Side-chain substitutions in a minibinder against ribonuclease VapC

The surface of ribonuclease VapC that this binder covers is mostly helical, a patch of aliphatic and aromatic side chains edged by polar and charged ones. The 82-residue minibinder lays its third and fourth helices, and the loop between them, across that patch. Every structure and binding verdict here is computed, and none has been measured.

Target sequence: MIGLDTNVLVRYIMQDEAKQAAKATKLIEGLTAQEPGFITLVSVVELVWVLSSSYDLAREQVVQALDVILRSKQLVVDQAEHVVRALRAYGAGSADFADCLIERTAVAAGCTKTMTFDVGASKTAGMTLIQ

Starting binder: DEEIAALIRYLLELAKEDPEAAIEALSSFTNEELSELIEAILENIPEFSISEAFLIFQLIVIQAKRRKKKKKKKKRRKKKRR

This is the structural model for those sequences.
Amino acid sequence: MIGLDTNVLVRYIMQDEAKQAAKATKLIEGLTAQEPGFITLVSVVELVWVLSSSYDLAREQVVQALDVILRSKQLVVDQAEHVVRALRAYGAGSADFADCLIERTAVAAGCTKTMTFDVGASKTAGMTLIQ
Amino acid sequence: DEEIAALIRYLLELAKEDPEAAIEALSSFTNEELSELIEAILENIPEFSISEAFLIFQLIVIQAKRRKKKKKKKKRRKKKRR
């Protein structure tokens, strides 16, 4: 199992730098379900940020890109079930993806609440506002 | 169902031979129709590879960017004409 850095995923998805995109394509297409690429939670958050902020992709387009990754047999996403839930919340509303994932991973760890000072996160990401 | 899958395979083959022709083929699609193409791929991932899915995704992203550029051009022309 081989770890994939965020920039490898970006080159593969966006194909915006021909030499690196070709190398990323060869690497990822050589992966299998038996020898997959692994994507950490940190890289998932960074990928969403890069696609939305650096490439100006709409939320829907970011969700679509992550959905392809999540359904691919040659790619393993860390805590994929919680990433899927966070991705649905991100696509459905105005919450930041990082906030959605913080809340989901806290639930996975057995937390009953995730506390925040951010009014927006309390309204959109399922967090609880500190009064 | 099978009609959308046939369309996707046509677009994939066209993109391999002439990427500009594939992008142009999508120019008449509504945003809803473009989203339906991606949803159809996602529902049929065992039949489509990750590379095939991202090739269609890339065509849609390029088309969306071209639509934004055309909108900005029209707004500039309206301001000049008054």
């Amino acid at each position: 199992m081989i770890g994939l850095d965020t920039n490898v995923l970006v080159r593969y998805i966006m194909q915006d730098e021909a030499k690196q995109a070709a190398k990323a394509t060869k690497l990822i297409e050589g992966l299998t379900a038996q020898e997959p690429g692994f994507i950490t939670l940190v890289s998932v958050v960074e990928l969403v940020w890069v696609l939305s902020s650096s490439y100006d992709l709409a939320r829907e387009q970011v969700v679509q890109a992550l959905d392809v990754i999540l359904r691919s047999k040659q790619l393993v996403v860390d805590q994929a079930e919680h990433v899927v839930r966070a991705l649905r919340a991100y696509g459905a509303g105005s919450a930041d993806f990082a906030d959605c994932l913080i809340e989901r991973t806290a639930v996975a760890a057995g937390c009953t609440k995730t506390m925040t000072f951010d009014v927006g996160a309390s309204k959109t990401a399922g967090m609880t506002l500190i009064q | 169902d099978e009609e959308i899958a046939a369309l996707i395979r046509y677009l994939l083959e066209l993109a391999k031979e002439d990427p500009e022709a594939a992008i142009e083929a999508l120019s008449s699609f509504t945003n809803e129709e473009l989203s339906e193409l991606i949803e159809a791929i996602l529902e049929n991932i065992p039949e489509f590879s990750i590379s095939e899915a991202f090739l269609i995704f890339q065509l849609i992203v390029i088309q969306a960017k071209r639509r934004k550029k055309k909108k900005k051009k029209k707004k500039r022309r309206k301001k000049k004409r008054r």

All substitutions are in the binder. Each mutant is compared with the template, meaning the best design so far, which changes only when a mutant ranks better.

1. L42V, F57W, Q58M and V61A together are predicted to diminish binding. In helix 3, binder Leu42 lies against target Asp67, Val68 and Arg71, whereas the shorter valine only grazes Arg71. In helix 4, the tryptophan moves toward target Tyr12, Val68 and Ile69, methionine loses the glutamine's hydrogen bond to the target Ile13 backbone, and alanine meets target Met14 instead of Leu57. The whole binder shifts, and its new contacts apparently fail to repay those lost.

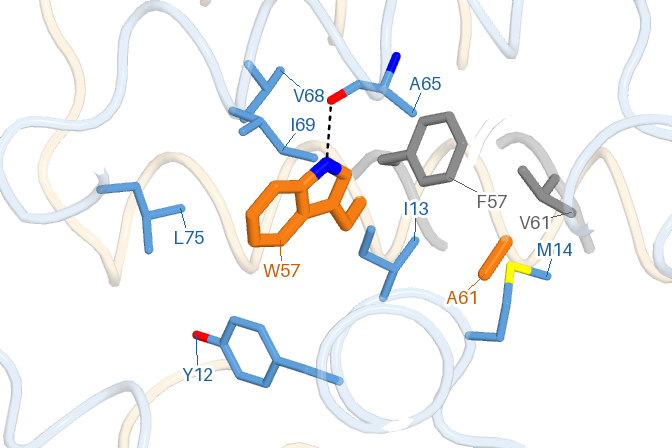
F57W and V61A near target Tyr12, Ile13, Met14 and Val68, with old side chains gray, new ones orange and target residues blue. Only one of the repeated predictions is pictured each time, with dashes for its possible hydrogen bonds; the text goes by what most predictions agree on, which may be fewer bonds.

2. Q58R outperforms the template in silico and replaces it. Arginine keeps the hydrogen bond to the target Ile13 backbone and the contact with Gln15, and also reaches Met14. The likely benefit is a longer side chain that covers more surface while still donating to an exposed carbonyl.

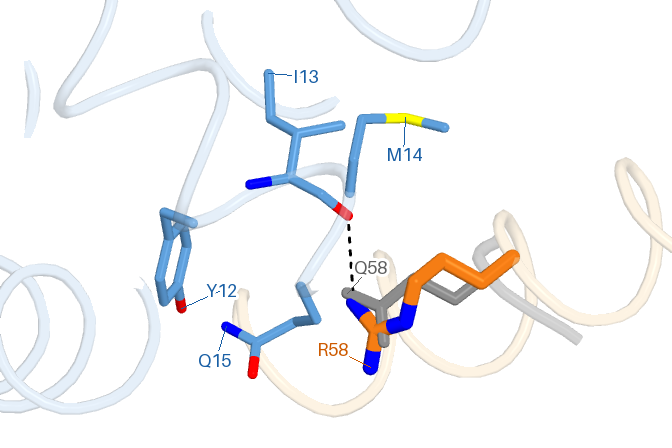
Q58R beside target Ile13, Met14 and Gln15.

3. I38V, L42I, I45G and F57N give a large predicted loss. The binder can no longer be placed reliably, so there are no new contacts to read. In the template, binder Ile38 rests on target Gln64, Ile45 on target Arg71, and Phe57 on a patch including target Ile13, Leu57 and Ala65. Shrinking all three plausibly removes too much nonpolar surface.

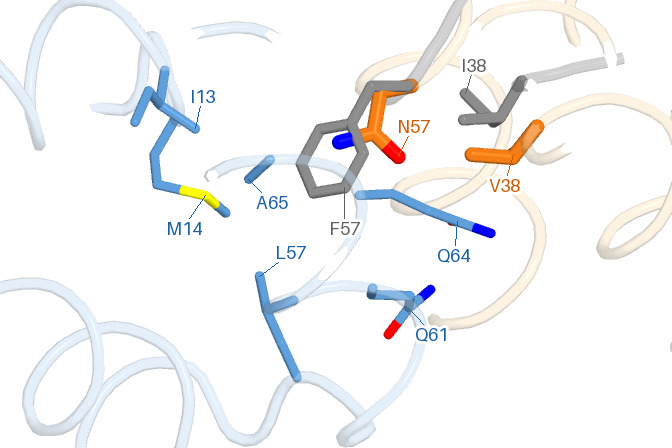
F57N and I38V with target Ile13, Leu57, Gln64 and Ala65.

4. The mutant with E43Q, F54W and F57T ranks worse. Binder Phe54 nestles among target Tyr12, Ile13, Ala65, Val68 and Ile69, but tryptophan keeps only Tyr12, suggesting that it is too bulky for the site. Threonine at 57 retains only target Ile13, and glutamine at 43 loses a faint contact with target Arg71. The binder also shifts, pulling its Leu42 off target Asp67 and Val68.

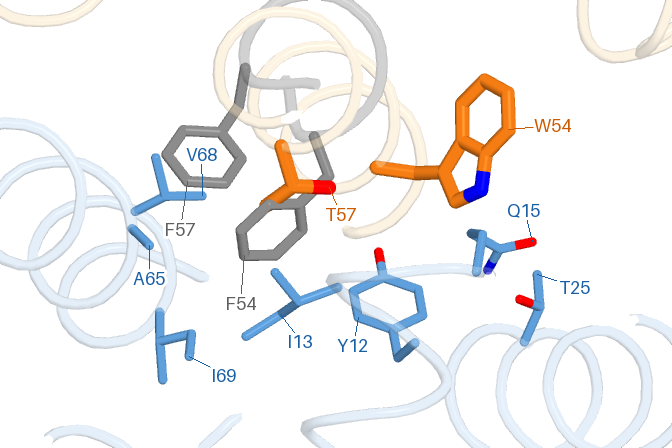
F54W and F57T with target Tyr12, Ile13, Ala65, Val68 and Ile69.

5. I38T leaves predicted binding about the same. Threonine sits against target Gln64 as isoleucine does, so this contact with a polar neighbor does not seem to require a fully hydrophobic side chain.

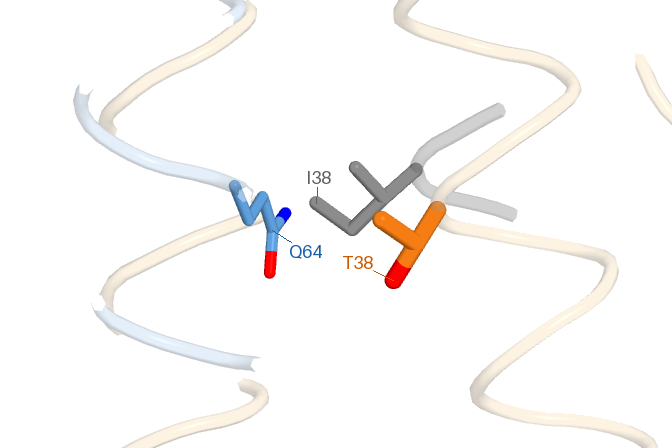
I38T next to target Gln64.

6. K65M makes no real difference in silico. The binder's lysine, in helix 4, skims target Tyr55, while methionine leans on target Asp56. Trading one peripheral contact for another seems to count for little.

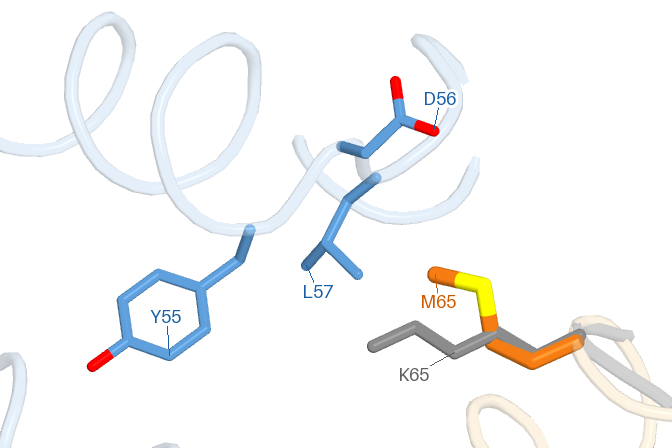
K65M near target Tyr55, Asp56 and Leu57.

7. I38M, E43D and S51G are predicted to stabilize the complex, and all three enter the template. Binder Glu43 only brushes target Arg71, but the shorter aspartate forms a salt bridge with it. Methionine at 38 maintains the contact with target Gln64. Glycine at 51 gives up serine's hydrogen bond to target Glu29 while keeping the backbone bond to Tyr12. The salt bridge is the most obvious explanation, though no mutant tests it alone.

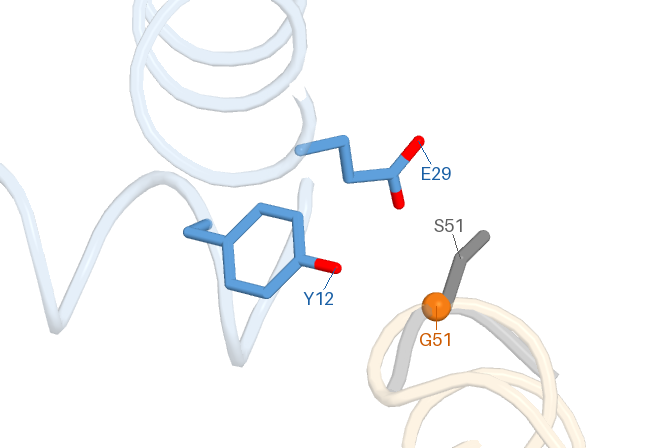
S51G with target Tyr12 and Glu29.

8. With L42N, D43E and F57L, the design underperforms in silico. Asparagine at 42 preserves the backbone hydrogen bond to target Arg71 but leaves Asp67 and Val68, and returning to glutamate at 43 breaks the salt bridge. Leucine at 57 reaches only target Ala65, a fraction of what the phenyl ring covers. Any of these could contribute.

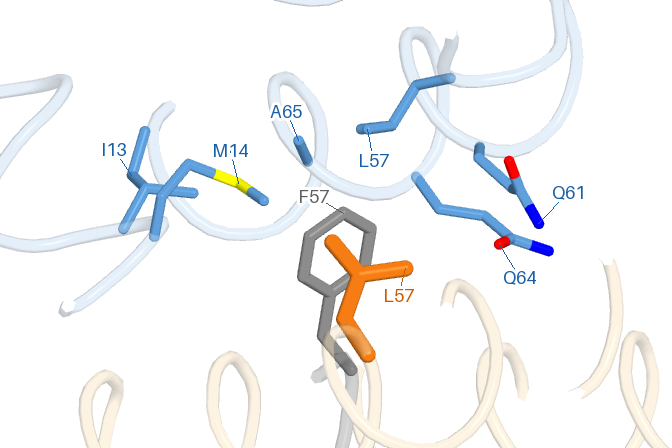
F57L with target Ile13, Leu57, Gln61, Gln64 and Ala65.

9. E39N ranks level with the template. The binder's glutamate, in helix 3, has no lasting partner, and asparagine makes only a glancing contact with target Gln64. Binder Ile50 also slips off target Leu75, at no evident cost.

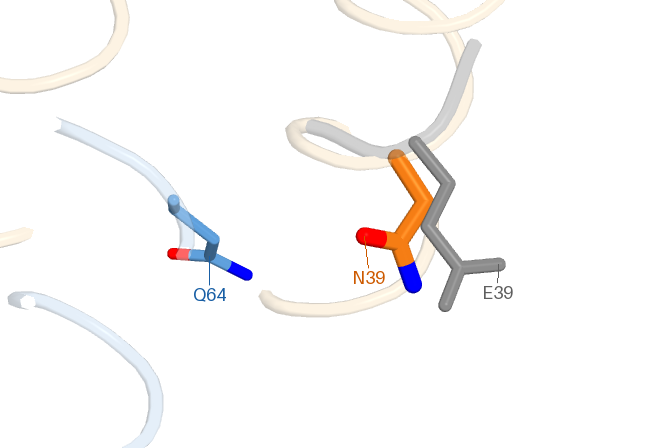
E39N beside target Gln64.

10. M38R, L42F and I50S are predicted to diminish binding sharply. Binder Ile50 lies against target Tyr12, Ser72, Gln74 and Leu75, and serine exchanges that packing for hydrogen bonds to Tyr12 and Gln74. Arginine at 38 still meets target Gln64, while phenylalanine at 42 gains Gln64 but stops packing against Arg71. Binder Asp43 loses its salt bridge, and binder Ser35 its hydrogen bond to target Glu60. The new polar bonds appear to be poor compensation.

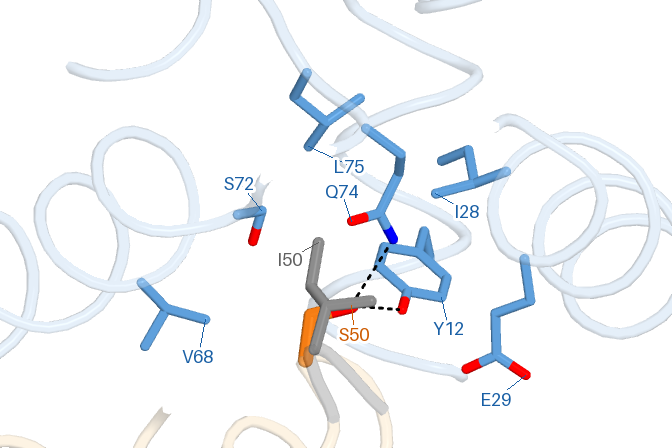
I50S with target Tyr12, Ser72, Gln74 and Leu75.

11. E24Q, L42I, I45M and A64I bring a predicted gain and become part of the template. Isoleucine at 42 keeps leucine's contacts and adds target Gln64, while the flexible methionine at 45 extends from target Arg71 to Val68. Binder Ser35 gains hydrogen bonds to target Gln64, although binder Phe57 loses touch with that residue. Position 24 stays off the interface and position 64 still only skims target Gln61, so fuller packing around target Val68 is a plausible cause.

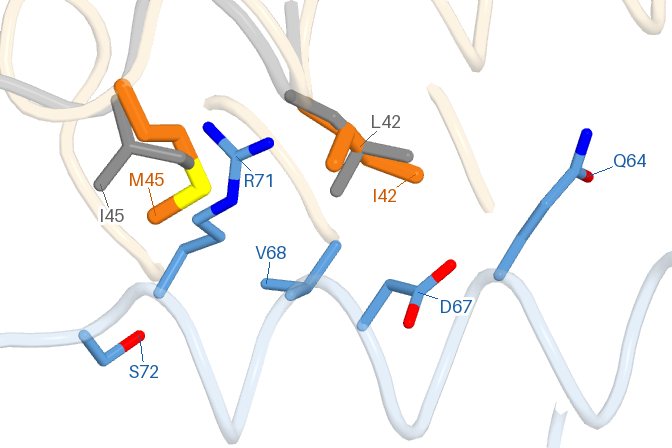
L42I and I45M with target Gln64, Asp67, Val68 and Arg71.

12. E32K has essentially no effect on predicted binding. Neither side chain at this helix 3 position engages the target. Binder Glu39 no longer sits close to the like-charged target Glu60, but that brings no discernible benefit.

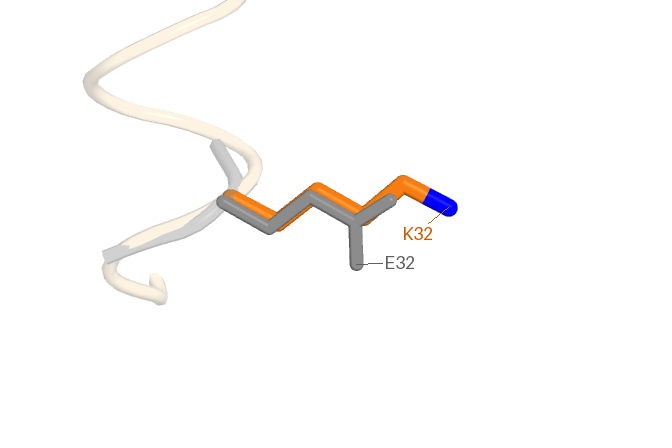
E32K, with no target residue close enough to be drawn.

13. A53L, F54L, F57M and R58D are predicted to destabilize the complex severely, leaving no trustworthy bound arrangement. Both phenyl rings disappear, and a larger side chain replaces binder Ala53, which sits against target Val68. Aspartate also cannot donate arginine's hydrogen bond to the target Ile13 backbone. These are reasonable suspects, but their shares cannot be separated.

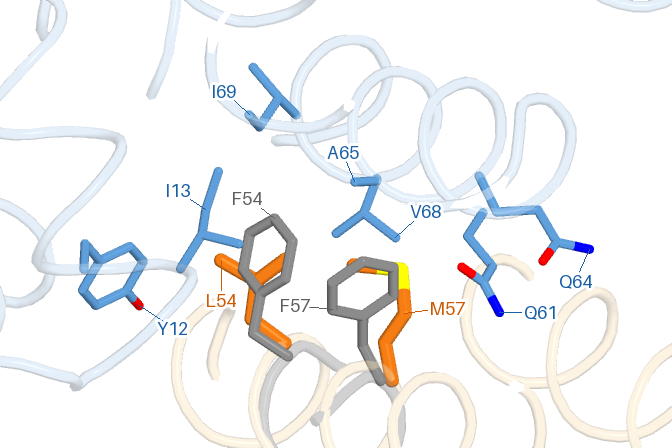
F54L and F57M with target Tyr12, Ile13, Ala65, Val68 and Ile69.

14. The combination of E39D, A53K, F54L and R58F ranks far worse. Again the binding mode is too uncertain to interpret. Aspartate shortens the side chain that now hydrogen-bonds to target Gln64, lysine brings bulk and charge beside target Val68, and phenylalanine at 58 has no side-chain donor. Binder Phe57 is intact this time, so that ring alone apparently cannot hold the interface together.

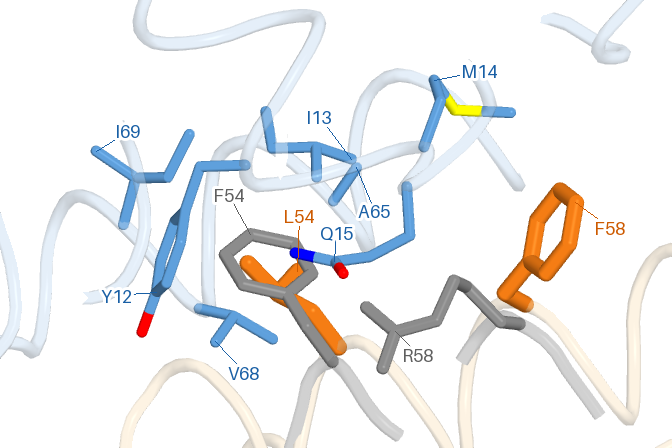
F54L and R58F with target Tyr12, Ile13, Met14, Gln15 and Val68.

15. A6R, E39N, E47Q and I50L perform on a par with the template in silico. Binder positions 6 and 47 stay clear of the target, and asparagine at 39 keeps the hydrogen bond to target Gln64. Leucine at 50 holds target Tyr12 and swaps Ser72 for Val68, Gln74 and Leu75, suggesting that either aliphatic isomer fits.

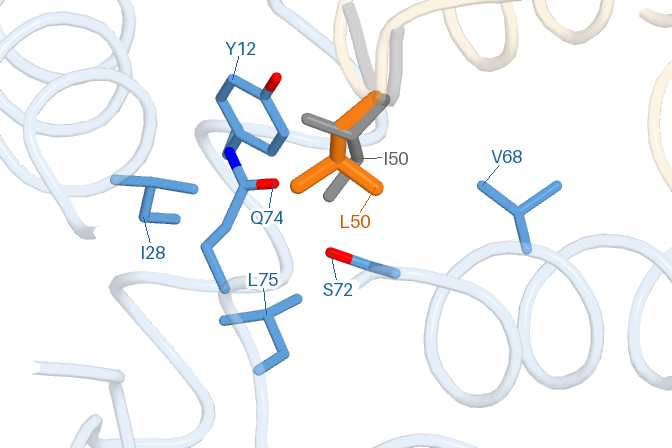
I50L with target Tyr12, Val68, Ser72, Gln74 and Leu75.

16. E39N, alone on the current template, leaves the ranking effectively unchanged. Asparagine preserves the bond to target Gln64 and removes a negative charge near target Glu60 and Asp67. That repulsion probably costs little, perhaps because water screens it.

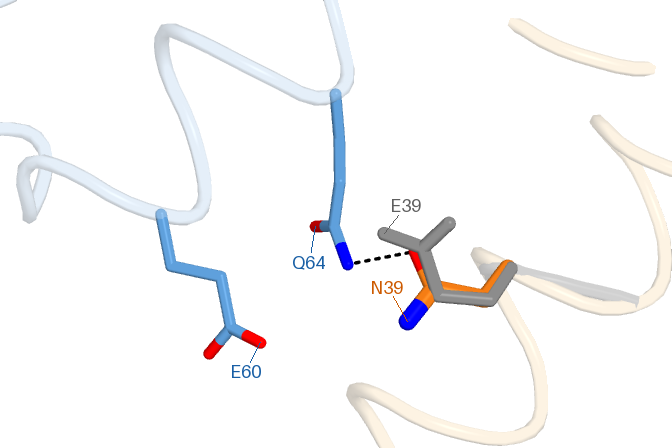
E39N with target Glu60 and Gln64.

The best design overall is mutant 11, which carries E24Q, I38M, L42I, E43D, I45M, S51G, Q58R and A64I. It ranks far better than the start, and its interface is predicted with confidence.

Final binder: DEEIAALIRYLLELAKEDPEAAIQALSSFTNEELSELMEAIIDNMPEFSIGEAFLIFRLIVIQIKRRKKKKKKKKRRKKKRR

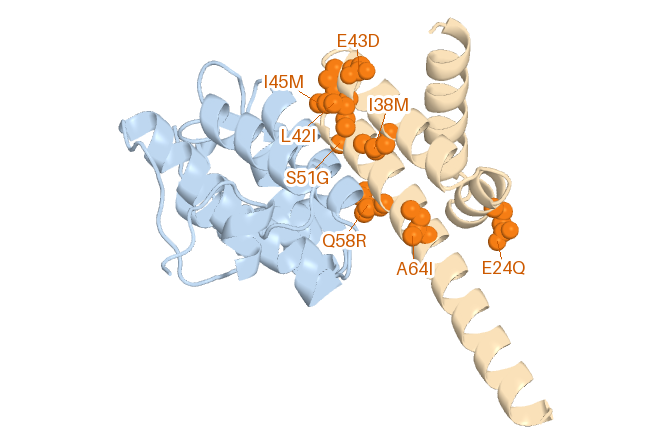
The final complex, with the target pale blue, the binder pale orange and side chains that differ from the start as orange spheres.

The predictions favor phenylalanine at binder positions 54 and 57, covering the target's hydrophobic patch of Tyr12, Ile13, Leu57, Ala65, Val68 and Ile69. Every mutant that replaces either ring ranks worse, though always alongside other substitutions. Around them, the preferred binder residues are isoleucine or leucine at 42 and 50, methionine at 45 and a small alanine at 53. At the rim, arginine at 58 bonds to the target Ile13 backbone and is the only improvement shown in isolation, while aspartate at 43 pairs with target Arg71.

Binder positions 32, 38, 39 and 65 tolerate the single substitutions tried, without gaining from them. The changes to avoid, judging from these computed combinations, are shrinking or enlarging the central rings, making positions 42 or 50 polar, crowding position 53 and removing the hydrogen-bond donor at 58.